# Substitutions in a nanobody directed at a mosquito farnesoic acid O-methyl transferase domain

## The starting design

The starting design was a 114-residue nanobody modelled against a farnesoic acid O-methyl transferase domain-containing protein from mosquitoes (Culicidae), possibly a single domain of it. All structures and binding outcomes described here were computed, not measured.

Target sequence: MKVVLLVALVQFSAASRSYHGNNVNTFEATYGCLQYSTNHGYEYAHPYYSTAKFENLKVTPGNVTYMRMGVLARNDGHIRLSPVEYPYDKTEMNELVLSGWANTAIEIRRYTRTDHKTRINNRVFLHTRSDGLLSEFSPMMFTMSIDTHGNVRLVKDGDEYPFIEFKDPKISFKYIGFCNWDAPAIYFFDCPFEVDHRKCEGIAFT

Starting nanobody: QVQLQESGGGLVQAGGSLRLSCAASGSSIKSYDVGWYRQAPGKQREFVAISFSLSTVYAGSVKGRFTISRDNAKNTVYLQMNSLEPEDTAVYYCNVQRGPYDYWGQGTQVTVSA

A model of the two together, with the target as the first chain:
């Protein structure tokens, strides 16, 4: 083992403080994520990020893809799953509306996007109650899994069971986009599955 | 909070015309994209027409025969359907869209006899 001790000491000095033995800083869960923040609204031409550039995706031998993300908003977490970076020429794509309707419902969609403002042929795969899923004070971190048959699950950090399951046999995307509606939103994406406090000091632990 | 009520459906012979209306209440429609969809028995709801920004888009099967319009003063959306064919037989739904949300009416039946 190399001189890990020197780097480990720096890692320990950067560790979060705990209150009453618990870590009360819920934003530590976002450590190592990429971030997108917006208050521009649903109809703004928000960027789409190539999943080919993500460093933390996990793909199992059975070809199940896992990606960890987070949303900080009082309502309306919007995750757009697009086959192309600029889906403005009659492009079929999926959208997850996490706690729309003032933080009360989740809706899972596929539609054809005609420009940055407008969609047609909206097909709803799921519309369900979600009272209080999001908060502007604490990021809601979750992992999305997608298998080869289009089965999709969303599981919060620390939970055993998904808060959302649906099936879209046509789900296929290379880009992830994010937007907001009437509240500002911060998105965390390409998140590590394990928060490694040692990485910021250059120490590698296993 | 917008509520939509369609009217103007009915039975018509092939080659005939109908004008569907969709009265909106609870909110002004002038800030919405407005549209029409239809659903035939045993089929998925399909796009017919939408008016958004400065553009109008029609499904290929109705282009040239159907015209969407609106009257913001009456808070009403219209679908003028000409040269009707038996394949146009469906329940027609009004739709308005703003941002991430859609609002739907309960539908009006259109039946086109041969």

With each chain numbered sequentially, the nanobody's CDR1, CDR2 and framework lay along target residues Thr118 to Asn121. Its CDR3 met target Arg119 and a largely aromatic patch formed by Tyr42, His78, Trp101 and Trp181. Each step was compared with the parent sequence, the best design up to that point.

## Proline 100 to aspartate

Binder Pro100 rested against target Tyr42, His78 and Trp181, with backbone hydrogen bonds to Arg109 and Arg119. Aspartate was predicted to be severely damaging and was discarded. No reliable pose emerged; a charge is probably costly to bury among these rings.

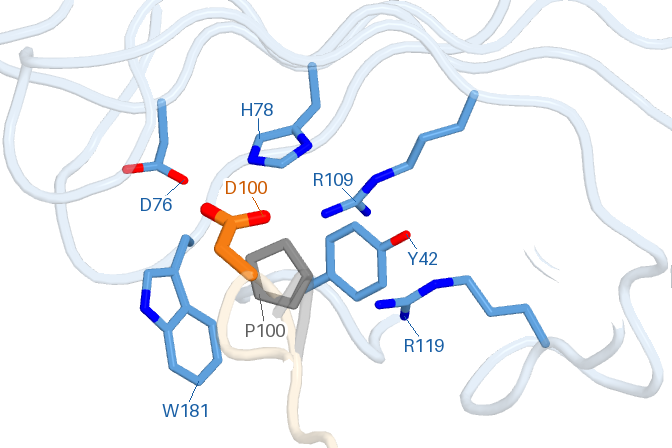
Proline 100 to aspartate, overlaid on the parent pose near target Tyr42, His78 and Trp181, with the old side chain gray, the new orange and target residues blue. Dashes in these pictures mark polar contacts in a single prediction; the description keeps to bonds found in a majority of the models.

## Glycine 99 to proline and tyrosine 101 to asparagine

The backbone of binder Gly99 hydrogen-bonded to target Arg119. Binder Tyr101 lay against target Trp101 and Trp181, hydrogen-bonding to Asp76 and the Trp101 backbone. The pair was predicted to be highly damaging, so the parent sequence stood. The variant could not be placed with confidence, and either a constrained backbone or the lost aromatic ring could have been responsible.

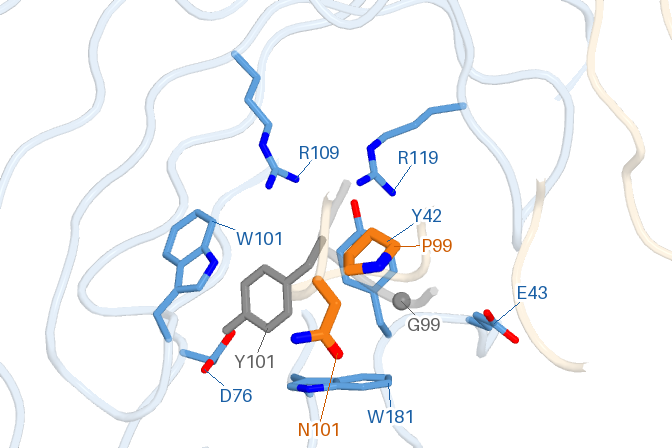
Glycine 99 to proline and tyrosine 101 to asparagine, overlaid on the parent pose near target Asp76, Trp101 and Arg119.

## Glycine 99 to arginine and tyrosine 101 to phenylalanine

This step altered the same binder residues, which held target Arg119, Asp76 and the tryptophans. The prediction was strongly damaging, and neither substitution was kept. The pose was uncertain. Phenylalanine lacks the hydrogen-bonding hydroxyl, while arginine adds bulk and positive charge near target arginines, but their effects could not be separated.

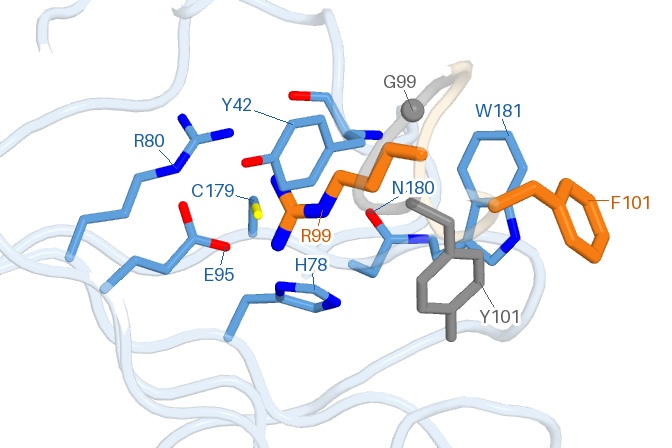
Glycine 99 to arginine and tyrosine 101 to phenylalanine, overlaid on the parent pose near target Tyr42, His78 and Trp181.

## Aspartate 33 to proline

Binder Asp33, in CDR1, hydrogen-bonded to target Thr118. Proline was predicted to be advantageous and entered the parent sequence. Its ring sat against Thr118, which binder Ile50 now also touched, while binder Phe52 moved from Thr118 to Lys117. Nonpolar contact may have suited the threonine better than a charged partner did.

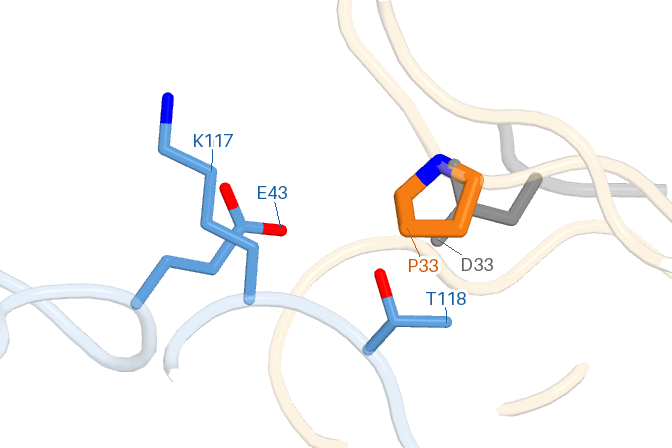
Aspartate 33 to proline, with target Glu43, Lys117 and Thr118.

## Proline 100 to tyrosine

Binder Pro100 still nestled against target Tyr42, His78 and Trp181. Tyrosine, predicted to be very damaging, was rejected. It yielded no dependable pose, suggesting that an aromatic ring could not replace proline's compact shape and fixed backbone.

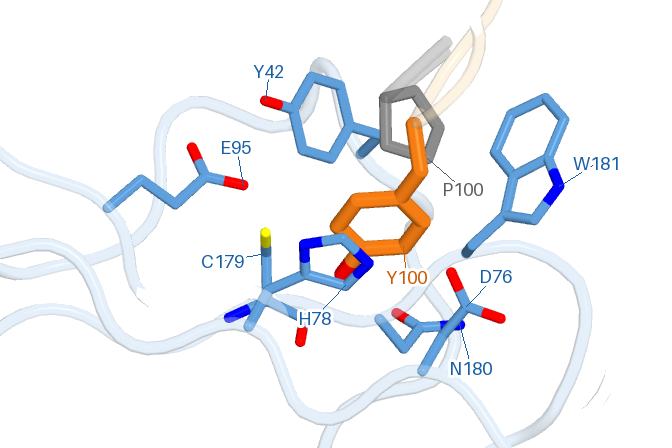
Proline 100 to tyrosine, overlaid on the parent pose near target Tyr42, His78 and Trp181.

## Aspartate 102 to threonine

Binder Asp102 formed a salt bridge with target Arg119. Threonine was predicted to be damaging, and aspartate was retained. Thr102 hydrogen-bonded to Arg119 and binder Tyr101 gained contact with target Gly100, but these apparently did not compensate for the lost charge pairing.

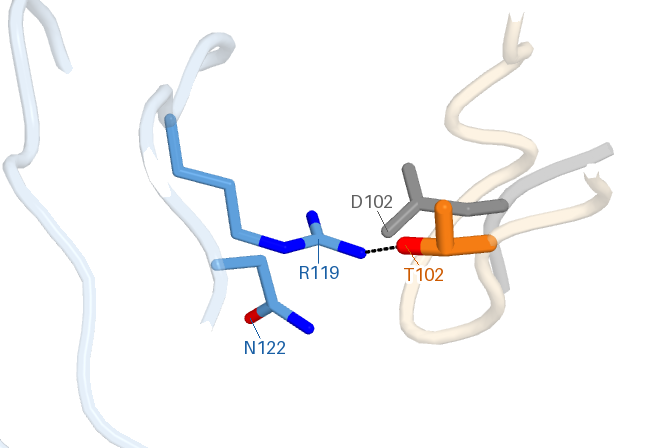
Aspartate 102 to threonine, with target Arg119 and Asn122.

## Proline 33 to leucine and glycine 99 to asparagine

Binder Pro33 touched target Thr118, and the Gly99 backbone bonded to target Arg119. Together the substitutions were predicted to be severely damaging and were dropped. No credible pose was found. Asparagine may have crowded CDR3, although leucine could also have contributed.

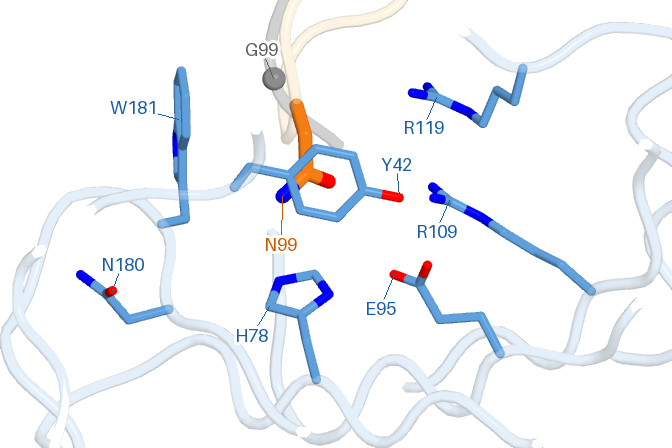
Glycine 99 to asparagine, overlaid on the parent pose near target Tyr42, Arg109 and Arg119.

## Glycine 99 to phenylalanine

Here binder Gly99, with its backbone bond to target Arg119, was replaced alone. The predicted effect was highly damaging, leaving the parent sequence unchanged. The complex had no settled pose. As with the earlier replacements, the loop may have needed glycine's small size or backbone freedom.

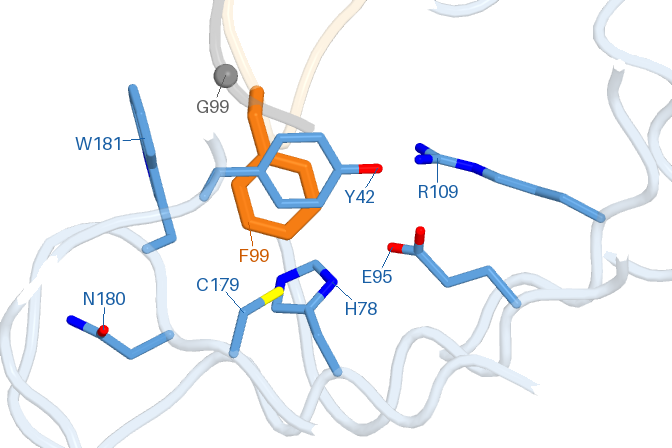
Glycine 99 to phenylalanine, overlaid on the parent pose near target Tyr42, His78 and Trp181.

## Tyrosine 32 to leucine and valine 57 to tyrosine

Neither binder Tyr32 in CDR1 nor Val57 in CDR2 consistently touched the target. The pair was predicted to be advantageous, and both were carried forward. Leu32 also made no lasting contact, whereas Tyr57 reached target Lys90 and Ile120. Binder Phe52 left Lys117 for Asp115 and Thr118, and the binder's Tyr101 backbone bonded to Arg119. Tyrosine's longer reach plausibly widened the interface, but neither substitution was tested alone.

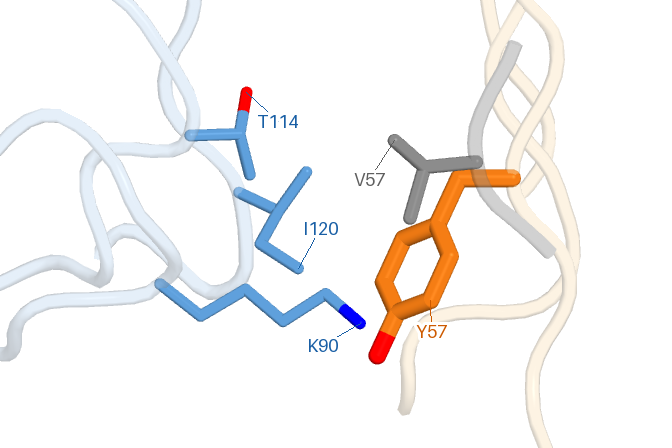
Valine 57 to tyrosine, with target Lys90, Thr114 and Ile120.

## Phenylalanine 52 to serine

Binder Phe52 lay against target Asp115 and Thr118. Serine was predicted to be advantageous and joined the parent sequence. Ser52 hydrogen-bonded to Asp115, binder Ser53 bonded to Lys117, and binder Leu54 settled against Asp115 and His116, although the Tyr101 backbone bond to Arg119 was lost. The small hydroxyl side chain probably suited the carboxylate and let CDR2 approach more closely.

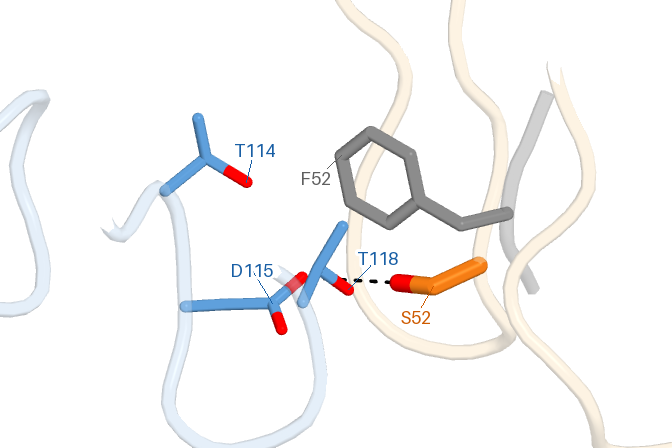
Phenylalanine 52 to serine, with target Thr114, Asp115 and Thr118.

## Proline 100 to isoleucine

Binder Pro100 remained against the rings of target Tyr42, His78 and Trp181. Isoleucine was set aside after a strongly damaging prediction. Its pose was unresolved, implying that hydrophobicity alone was insufficient here.

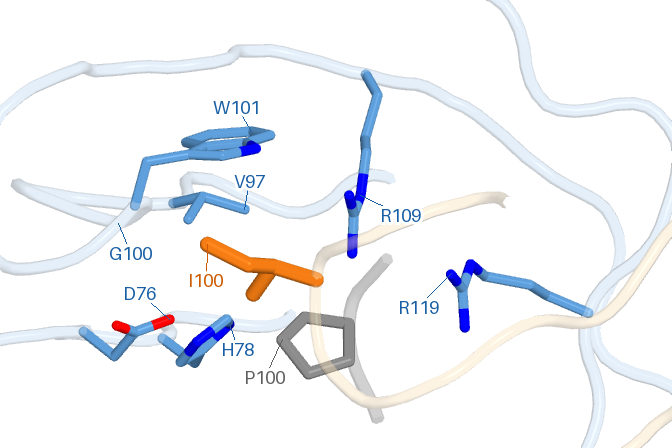
Proline 100 to isoleucine, overlaid on the parent pose near target His78, Arg109 and Arg119.

## Aspartate 102 to isoleucine

Binder Asp102 was still paired with target Arg119. Isoleucine was predicted to be severely damaging and was not adopted. No reliable pose remained. Unlike threonine, its side chain cannot even hydrogen-bond to arginine, which may explain the larger penalty.

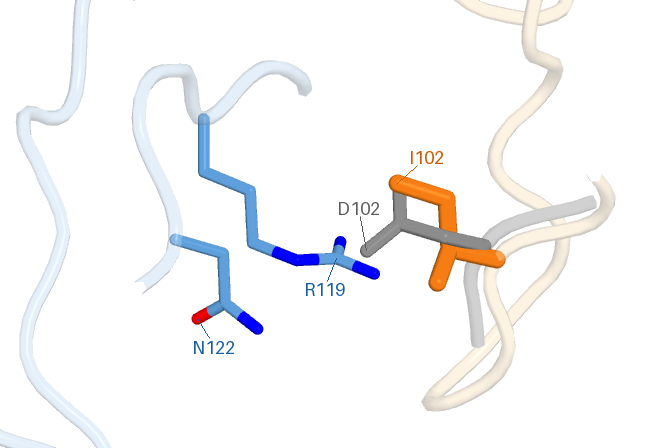
Aspartate 102 to isoleucine, overlaid on the parent pose near target Arg119 and Asn122.

## Arginine 98 to aspartate

In this parent sequence, binder Arg98 leaned on target Trp181. The charge reversal was predicted to be very damaging, so arginine stayed. The variant could not be confidently positioned. A long cationic side chain can lie favorably on an indole ring, which a short carboxylate probably could not reproduce.

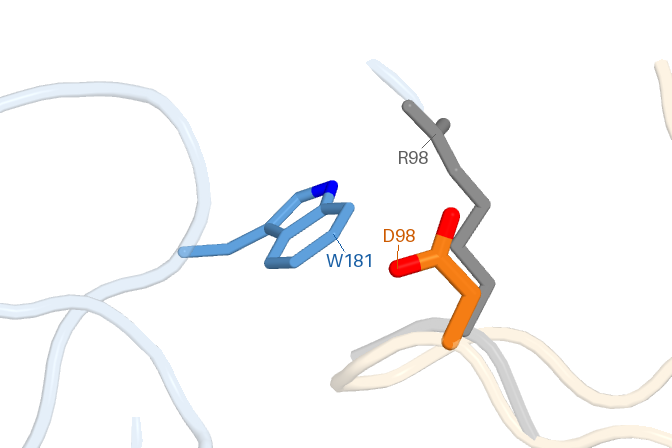
Arginine 98 to aspartate, overlaid on the parent pose near target Trp181.

## Isoleucine 50 to phenylalanine

Binder Ile50 fitted against target Thr118 and Ile120. Phenylalanine was predicted to be highly damaging and was discarded. The nanobody shifted, Phe50 found no persistent partner, and binder Arg98 lost Trp181. The ring was perhaps too large for the original fit.

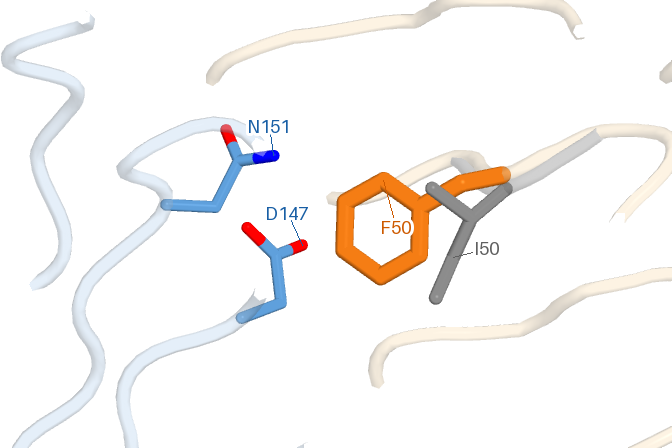
Isoleucine 50 to phenylalanine, with the old binder overlaid on the new pose and target Asp147 and Asn151 drawn.

## Proline 100 to leucine

Binder Pro100 retained its aromatic neighbors and its backbone bonds to target Arg109 and Arg119. For leucine the prediction was strongly damaging, and proline was kept. Again no trustworthy pose emerged. Acidic, aromatic and aliphatic replacements had all fared alike, pointing to a need for proline's particular geometry.

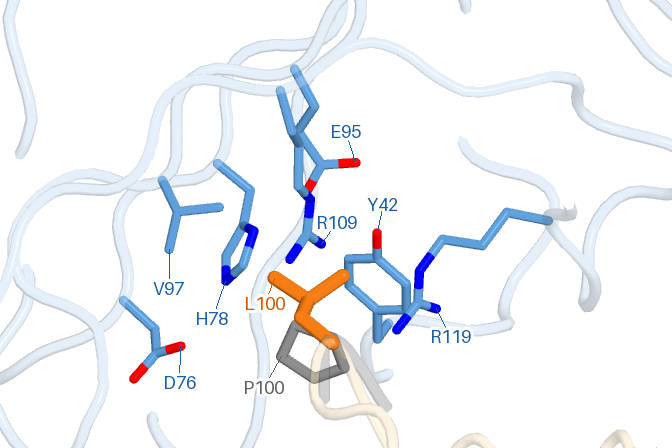
Proline 100 to leucine, overlaid on the parent pose near target Tyr42, His78 and Arg109.

## What the predictions favor

The best design combined tyrosine 32 to leucine, aspartate 33 to proline, phenylalanine 52 to serine and valine 57 to tyrosine. It was predicted to be far better than the starting design, with a confidently modelled interface.

Final nanobody: QVQLQESGGGLVQAGGSLRLSCAASGSSIKSLPVGWYRQAPGKQREFVAISSSLSTYYAGSVKGRFTISRDNAKNTVYLQMNSLEPEDTAVYYCNVQRGPYDYWGQGTQVTVSA

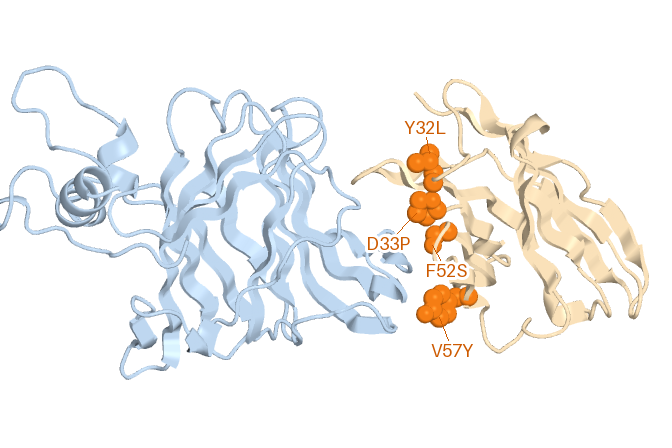
The final complex, with the target pale blue, the binder pale orange and side chains that differ from the start as orange spheres.

The predictions favored keeping the binder's CDR3 intact: Arg98 against target Trp181, a minimal Gly99, Pro100 among the target's rings, and acidic Asp102 opposite Arg119. Binder Tyr101 also remained, engaging target Asp76 and the tryptophans, although it was only ever changed together with Gly99.

The predicted gains lay in CDR1 and CDR2. They favored compact nonpolar residues, binder Pro33 and Ile50, against target Thr118, and a small hydrogen-bond donor, Ser52, facing target Asp115. Binder Tyr57, introduced with Leu32, finally reached target Lys90 and Thr114. The predictions argued against bulk at binder positions 50, 52 and 99, an acid at 98, replacement of Pro100, and loss of the negative charge at 102.